Nanobody variants against a phage gp6-like head-tail connector protein

The target is a phage gp6-like head-tail connector protein: MTEAEKIELEKVKKFLRVDGDQEDDLILDFIASAKEHITGATGLTFPNNSARAAMCVKAFVTHWYENREIAGTTSNLDGVLTMMINQLKYTVPGVKANAK

The starting nanobody, numbered sequentially like the target, is: QVQLQESGGGLVQPGGSLRLSCAASGSLRNIIARGWYRQAPGKQREQVATISNGGSTNYADSVKGRFTISRDNAKNTVYLQMNSLKPEDTAVYYCNAEKWFLYEPNEESWGQGTQVTVSS

Predicted structure:
């Protein structure tokens, strides 16, 4: 695991209020899945430290982390996550990959 | 940690076609984009084509309509179909993978390159 991955994991674990490393692989997979969803939905390759994109990743990870043991609806959270994705698209007109 | 291996380069006549392949191995987590770049002697490396995880593609103006980037997720392999090749396309072609990190600069990984030569 690279230093960049370690820093990211530890900051996301702090955001989730998770201690220990027993769930590290699960959280890493959630982070990667969130990035995949966001890039797929926006068409953007996020080149940098966008605070909005980082918050969007953390929102998806939080949602999956809190609901992974419960077969339940995600409808309310889906609405918020959809709005966050739309705001990312709106900030980069034309959804141009790697615009900056 | 990501190993990228290009193949499919070679010598071809103007108007010919080649298909480049880029197999990825190692740590593939957090890759958000794959791409092809090229560098001719005495020139800067330039973007040729990219493909995001969501399938969005981008092409340099000089190759639009002639080159097509595609991906086979089962094989972790990205392709560049190059048609209607011109002498100006002669270069070393490099594949690239970009990882996105929230709190650190994005990382790029590069293959060793494959030579494409277009000449009569």
């Amino acid at each position: 695991m690279t230093e960049a991955e370690k820093i990211e994991l530890e900051k996301v674990k702090k955001f989730l209020r998770v201690d220990g490393d027993q769930e590290d692989d699960l959280i890493l997979d959630f982070i990667a899945s969130a990035k995949e969803h966001i890039t797929g939905a926006t068409g953007l390759t996020f080149p940098n430290n966008s605070a909005r994109a980082a918050m969007c990743v953390k929102a998806f990870v939080t949602h999956w982390y809190e609901n992974r043991e419960i077969a339940g609806t995600t409808s309310n959270l889906d609405g918020v996550l959809t709005m966050m994705i739309n705001q990312l698209k709106y900030t980069v007109p034309g959804v141009k990959a790697n615009a900056k | 940690q990501v190993q990228l291996q290009e193949s499919g380069g070679g010598l071809v006549q103007p108007g010919g076609s080649l298909r480049l392949s880029c197999a990825a191995s190692g740590s593939l987590r957090n890759i958000i984009a794959r791409g092809w770049y090229r560098q001719a002697p005495g020139k800067q490396r330039e973007q040729v084509a990219t493909i995001s995880n969501g399938g969005s593609t981008n092409y340099a103006d000089s190759v639009k309509g002639r080159f097509t980037i595609s991906r086979d997720n089962a094989k972790n392999t990205v392709y560049l179909q190059m048609n209607s090749l011109k002498p100006e396309d002669t270069a070393v072609y490099y594949c690239n993978a970009e990882k996105w990190f929230l709190y650190e600069p994005n990382e790029e990984s590069w293959g060793q390159g494959t030579q494409v030569t277009v000449s009569s």

All structures and binding outcomes described here are computational predictions rather than measurements.

The first variant is A33Y/F101H/L102D. In the binder, Ala33 grazes target Thr45, Phe101 rests on target Ala4 and Glu5, and Leu102 lies against target Glu8, Lys35, Ala54 and Val57, with a backbone hydrogen bond to Glu8. The variant ranks far worse than the start and has no reliable pose. Aspartate at 102 would put a negative charge beside target Glu8 and a nonpolar patch, a plausible cause.

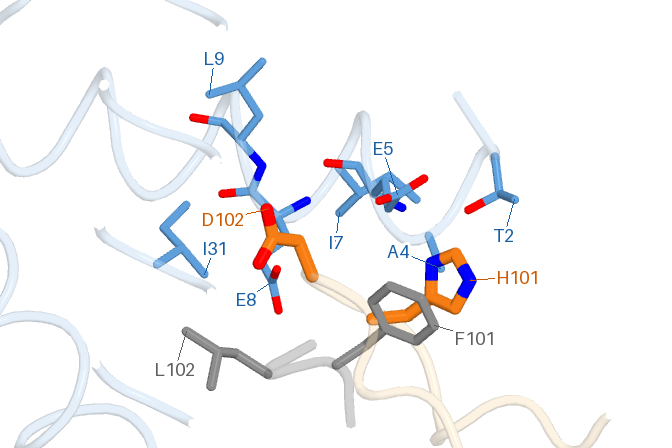
L102D and F101H on the earlier pose near target Ala4, Glu5 and Glu8, with old side chains gray, new ones orange and target residues blue. Here and below, any dashes link polar atoms that lie close in one sampled model; the text counts only contacts that most of the models share.

In G54K/W100Q/F101L, Gly54 only brushes target Gly40, and Phe101 covers target Ala4 and Glu5. Trp100 sits among target Lys35, Ile38, Thr39, Phe46, Ala53 and Val57, and its backbone hydrogen-bonds to Lys35. Predicted affinity is much lower, with no dependable placement. Polar glutamine probably fills this largely hydrophobic pocket poorly.

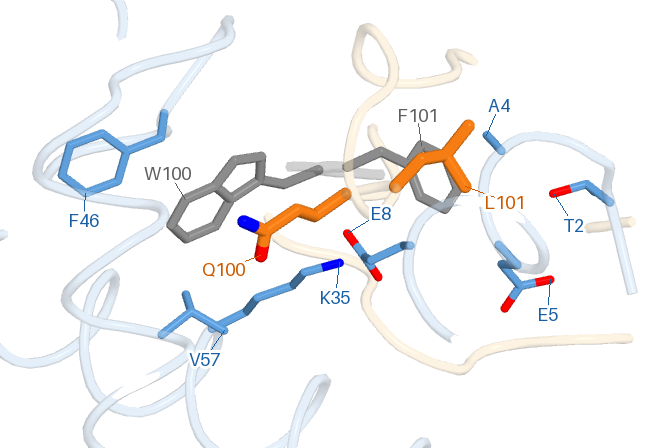
W100Q and F101L on the earlier pose, with target Glu5, Lys35 and Phe46.

S27A/L102N/Y103P replaces Ser27, at the edge of target Glu5, along with Leu102 and Tyr103. The tyrosine leans on target Glu8 and Lys11 and hydrogen-bonds to Lys58. The set is predicted to destabilize the complex greatly, and its pose is unresolved. Asparagine is about leucine's size but polar, while proline cannot supply the tyrosine's hydrogen bond and may distort CDR3.

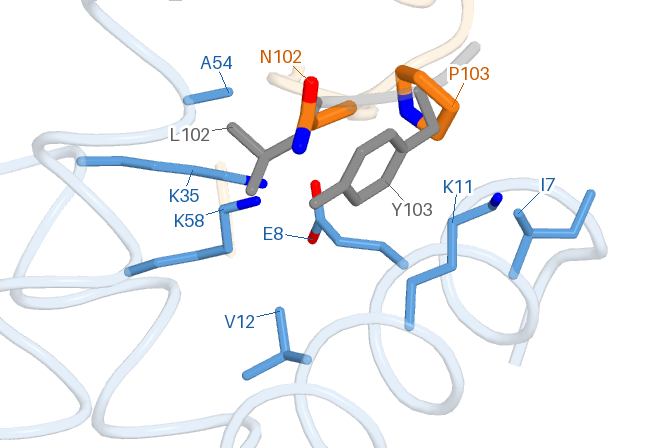
L102N and Y103P on the earlier pose, with target Glu8, Lys11 and Lys58.

Next is R29I/S56N/W100Y. Arg29 lies along target Leu28 and Ala32 and forms a salt bridge with Asp29, Ser56 skims target Gly43, and Trp100 fills the pocket by target Phe46. This scores far below the start, without a trustworthy pose. Isoleucine cannot keep the salt bridge, and tyrosine may bring its hydroxyl into nonpolar surroundings.

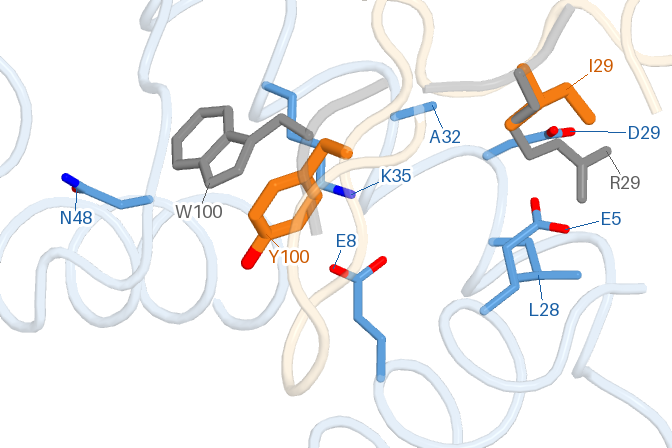
W100Y and R29I on the earlier pose, with target Leu28, Asp29 and Lys35.

S27P/S52G/N53I changes more peripheral positions. Ser27 hardly reaches target Glu5, Ser52 has no lasting contact, and Asn53 rests on target Glu36. The combination is predicted to be very damaging, and no clear pose emerges. These light contacts do not explain the loss, though adding proline and glycine could reshape CDR1 and CDR2.

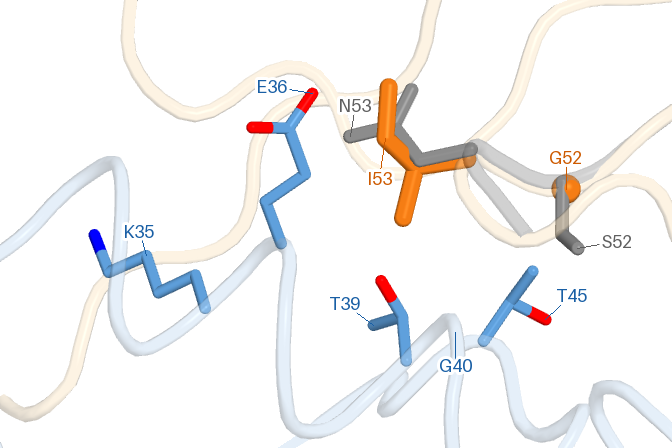
N53I and S52G on the earlier pose, with target Glu36 and Thr39.

R29A/W100S/F101S puts small residues in place of the arginine paired with target Asp29 and the rings against target Phe46 and Ala4. It ranks far worse and cannot be placed with confidence. Alanine and serine offer neither the charge nor the nonpolar surface of the originals, so the binder likely has too little left to hold on with.

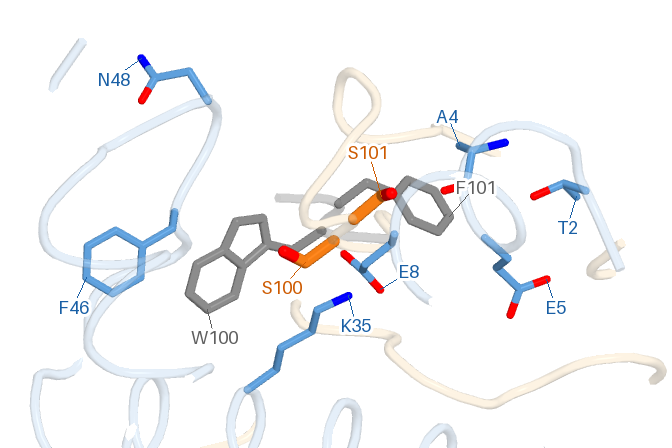
W100S and F101S on the earlier pose, with target Ala4, Lys35 and Phe46.

S27L/N30P/L102S alters marginal Ser27, the leucine beside target Ala54 and Val57, and Asn30, which hydrogen-bonds to target Glu5 and Lys35. Predicted affinity falls steeply, and the pose is uncertain. Proline gives up the asparagine's hydrogen bonds, and serine is probably too short and polar to cover the leucine's patch.

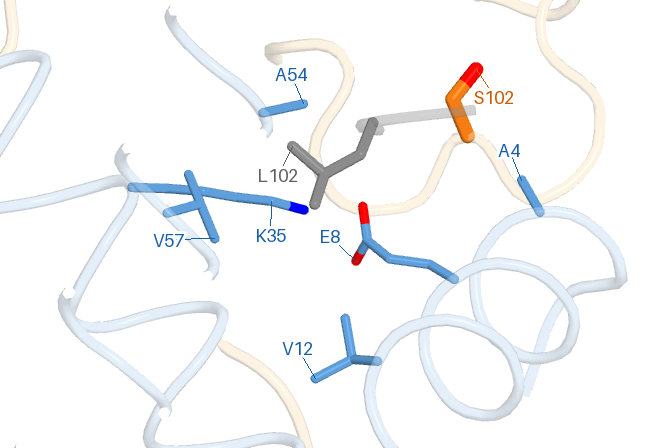
L102S on the earlier pose, with target Glu8, Ala54 and Val57.

In N53D/G54V/W100Y, the outgoing residues sit against target Glu36, near Gly40 and in the Phe46 pocket, respectively. The variant scores far below the start, with no settled pose. Aspartate may be repelled by target Glu36, and valine may crowd the CDR2 turn. Tyrosine at 100 is again suspect, but has not been tried alone.

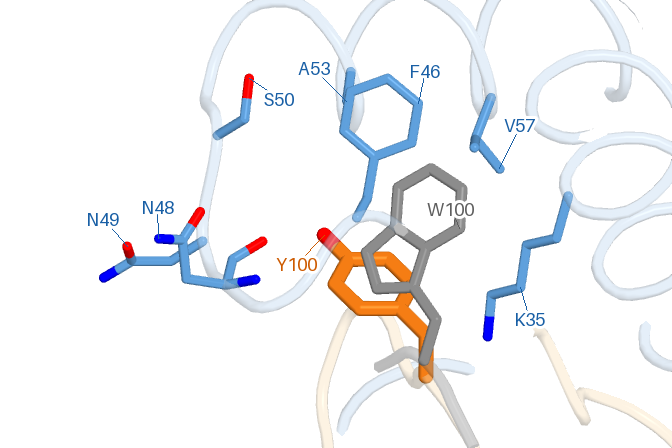
W100Y on the earlier pose, with target Phe46, Ala53 and Val57.

F101Q/E104L/N106L stays within CDR3. Phe101 covers target Ala4 and Glu5, Glu104 rests on target Ala4 and Ile7, and Asn106 hydrogen-bonds to the backbone of target Phe46. The result is predicted to destabilize the complex severely, leaving no credible pose. Leucine's side chain cannot make that hydrogen bond, and glutamine lacks a flat ring to lay on the helix.

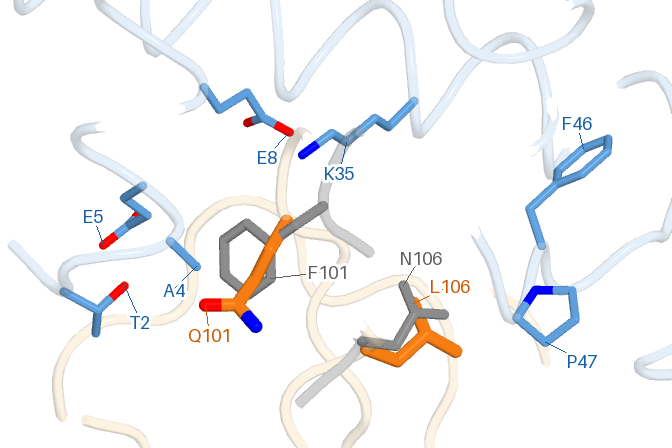
N106L and F101Q on the earlier pose, with target Ala4, Glu5 and Phe46.

F101L/Y103W/E107R replaces Phe101 again, together with the tyrosine bonded to target Lys58 and Glu107, which grazes target Thr2 and Ala4. It ranks far worse, and its placement is unreliable. Positions 101 and 103 stay hydrophobic, so shape and the missing hydroxyl may matter, although the charge reversal could also contribute.

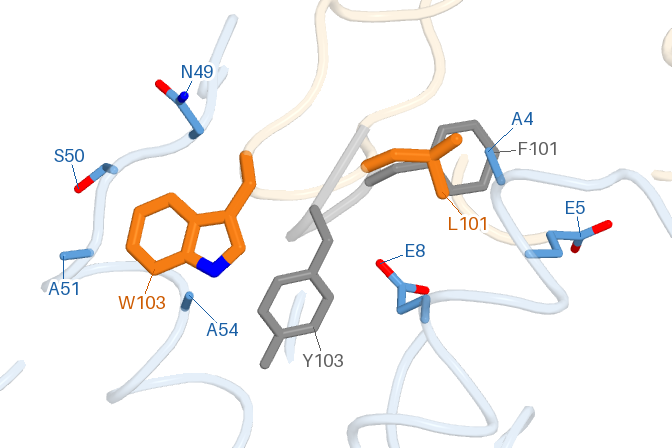
Y103W and F101L on the earlier pose, with target Ala4, Glu8 and Ala54.

N30F/S52T/E107A exchanges the asparagine bonded to target Glu5 and Lys35, the non-contacting Ser52, and Glu107 near target Thr2 and Ala4. The variant ranks better than the start and becomes the working design. Phe30 spreads across target Glu5, Ile31, Ala32 and Lys35, Thr52 brushes target Thr39, and Ala107 makes no lasting contact. Binder Lys99 gains a salt bridge with target Glu5, Glu104 a backbone hydrogen bond to target Asn48, and Thr50 a contact with target Ala97, while Gln1 leaves target Thr2. Burying a ring against the helix plausibly outweighs the lost hydrogen bonds, though the replacements' effects cannot be separated.

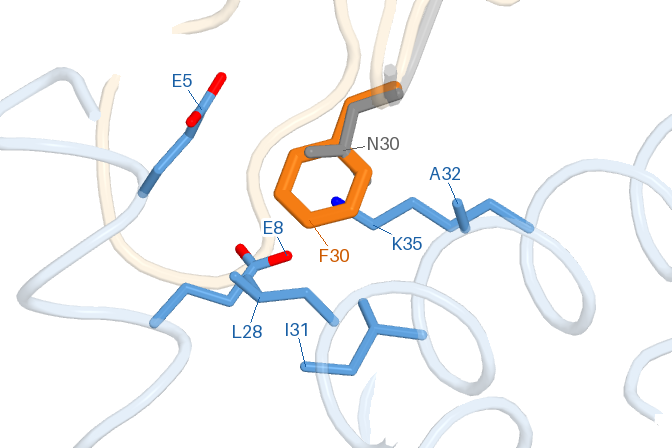
N30F with target Glu5, Ile31, Ala32 and Lys35.

S56R/N58D/E98I is made on this new working design. Ser56 skims target Gly43, Asn58 lightly meets target Lys96 and Ala97, and Glu98 forms a salt bridge with target Lys100. The set is predicted to be tolerated, ranking about level, and is not carried forward. Arg56 settles on target Gly43, but Asp58 and Ile98 make no steady contact, and the binder's contacts with target Ala97, Glu36 and Asn48 are reduced or lost. The salt bridge to the target's tail thus seems dispensable, unless the new contact offsets it.

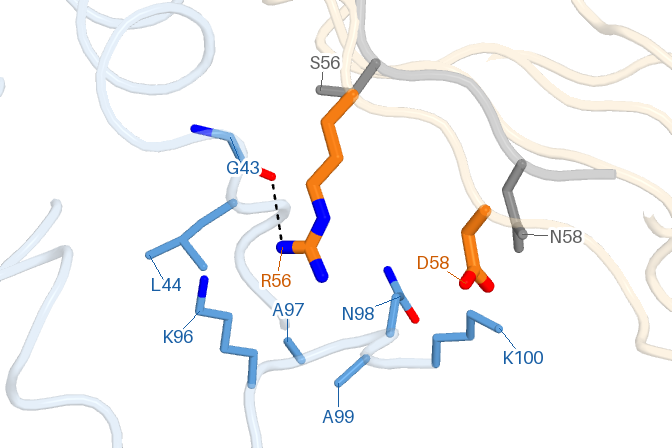
S56R and N58D with target Gly43, Lys96 and Ala97.

F30S/W100F/F101Y changes the aromatic residues lying on target Ile31 and Ala32, in the Phe46 pocket, and over Ala4 and Glu5. Predicted affinity is much lower than for the working design, with no convincing pose. Removing the ring at 30 while shrinking the one at 100 may cost too much packing on either side of target Lys35.

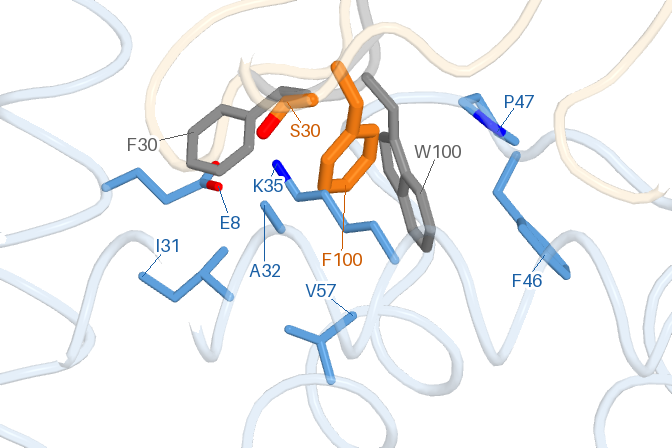
W100F and F30S on the earlier pose, with target Ile31, Lys35 and Phe46.

F30S/K99L/F101Y repeats two of those replacements, keeps Trp100, and changes the lysine paired with target Glu5. It scores far below the working design and lacks a reliable pose. All three original residues meet target Glu5, so their joint replacement probably undermines the hold on that helix.

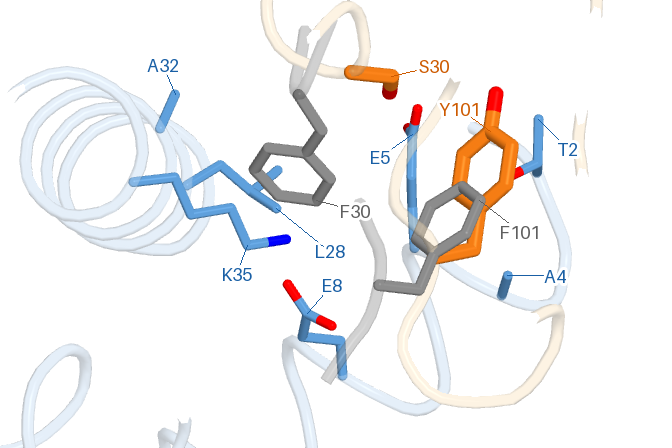
F30S and F101Y on the earlier pose, with target Ala4, Glu5 and Ala32.

F30S/F101Y/P105E combines the same pair with a replacement of Pro105, which just reaches target Asn48. It ranks worse, though less drastically, and a pose is retained. Ser30 hydrogen-bonds to target Lys35, Tyr101 still covers target Ala4 and Glu5, and Glu105 rests on target Asn48. Tyr103 gains target Ile7, while Thr50 loses target Ala97 and Glu104 its bond to target Asn48. Since tyrosine preserves the contacts at 101, lost packing at 30 is the likelier cost.

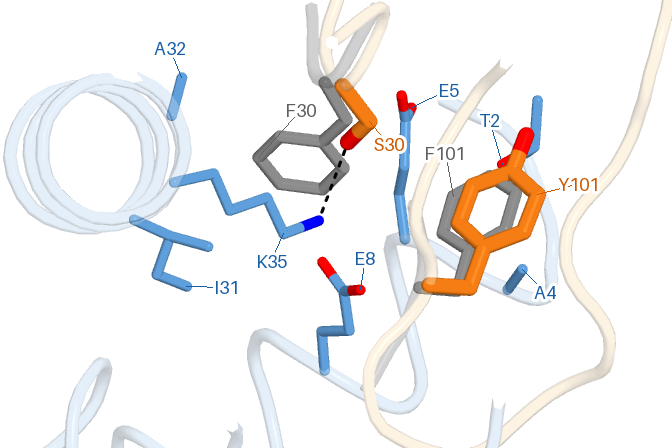
F30S and F101Y with target Ala4, Glu5 and Lys35.

R29F/W100E/L102V removes the arginine paired with target Asp29 and changes both residues that pack on target Val57. It is predicted to be very damaging, with no secure placement. Glutamate would bury a charge in the hydrophobic pocket, valine may not reach as far as leucine, and phenylalanine cannot form the salt bridge.

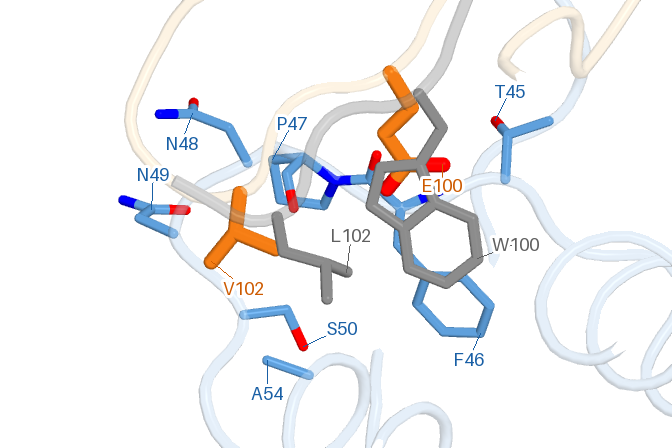
W100E and L102V on the earlier pose, with target Phe46 and Ala54.

R29Y/F30S/W100F alters the CDR1 pair spanning target Leu28 to Lys35, plus the tryptophan beside target Phe46. The variant ranks far worse and yields no dependable pose. CDR1 loses both its salt bridge and its ring at 30, which could account for the drop whatever happens at 100.

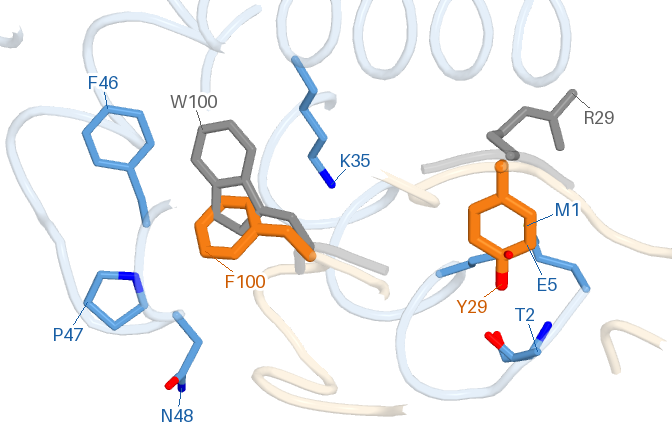
W100F and R29Y on the earlier pose, with target Glu5, Lys35 and Phe46.

In F30H/A33D/T52P, Phe30 lies on target Glu5, Ile31, Ala32 and Lys35, Ala33 has no steady contact, and Thr52 brushes target Thr39. Predicted affinity drops sharply, and the pose is unresolved. Histidine is a more polar ring for this surface, and aspartate and proline may disturb the binder's own loops.

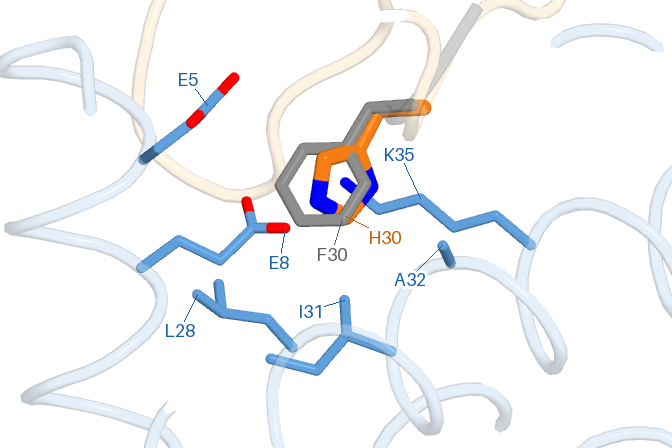
F30H on the earlier pose, with target Ile31, Ala32 and Lys35.

S56P/N96R/W100F replaces Ser56 near target Gly43, Asn96 at the fringe of target Lys100, and Trp100 in the Phe46 pocket. The variant scores above the working design and takes its place. Phe100 keeps the backbone hydrogen bond to target Lys35 and packs on Lys35, Phe46 and Ala53, but no longer on Ile38 or Val57. Pro56 rests on target Gly40 and Gly43, and Arg96 has no lasting contact.

Elsewhere, Phe30 reaches target Glu8, and Gly54 and Asn106 gain backbone hydrogen bonds to target Thr39 and Asn48, respectively. Thr50 loses target Ala97, Leu102 loses target Lys35, and Tyr103 loses target Glu8. Proline may steady CDR2 against the target, though no replacement can be credited alone. Phenylalanine is evidently acceptable at 100 here, which suggests that its earlier losses depended on the accompanying replacements, including F30S.

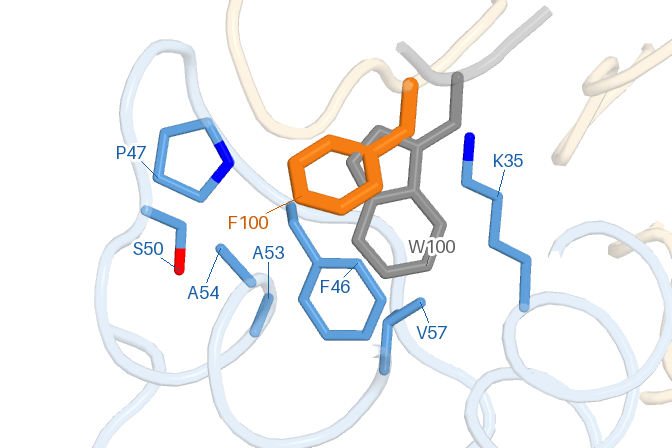
W100F with target Lys35, Phe46 and Ala53.

The best design overall carries N30F/S52T/S56P/N96R/W100F/E107A and ranks better than the start, with moderate confidence in its predicted interface. Its sequence is: QVQLQESGGGLVQPGGSLRLSCAASGSLRFIIARGWYRQAPGKQREQVATITNGGPTNYADSVKGRFTISRDNAKNTVYLQMNSLKPEDTAVYYCRAEKFFLYEPNAESWGQGTQVTVSS

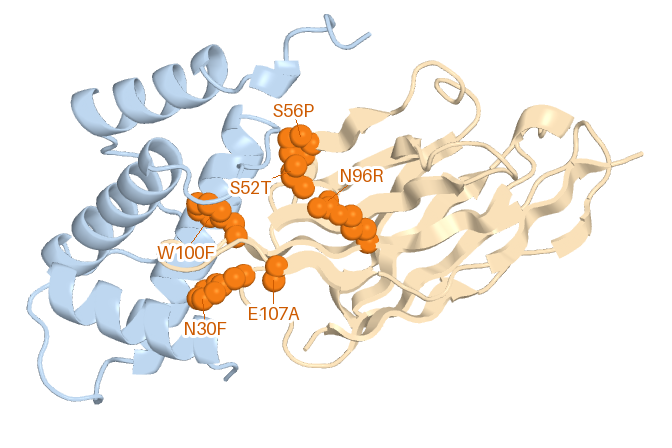
The final complex, with the target pale blue, the binder pale orange and side chains that differ from the start as orange spheres.

The predictions favor a nonpolar core around target Lys35: phenylalanine at binder position 30 against target Ile31 and Ala32, phenylalanine or tryptophan at 100 beside target Phe46 and Ala53, and leucine at 102 on target Ala54 and Val57. Phenylalanine at 101 extends this over target Ala4 and Glu5. Around the core, they favor keeping the salt bridges from Arg29 to target Asp29 and Lys99 to target Glu5, and the hydrogen bonds from Tyr103 to target Lys58 and Asn106 to the target's backbone at Phe46. Threonine at 52 and proline at 56 appear to suit the target surface from Thr39 to Gly43, while contacts with the target's tail look optional.

The predictions disfavor small, polar or charged side chains at 100 to 102, giving up the phenylalanine at 30, and removing the salt bridges from 29 or 99. Even mild exchanges, such as tyrosine at 100, leucine at 101 or valine at 102, appear only in much lower-ranked variants. Because every variant combines replacements, these preferences remain inferences from patterns across variants.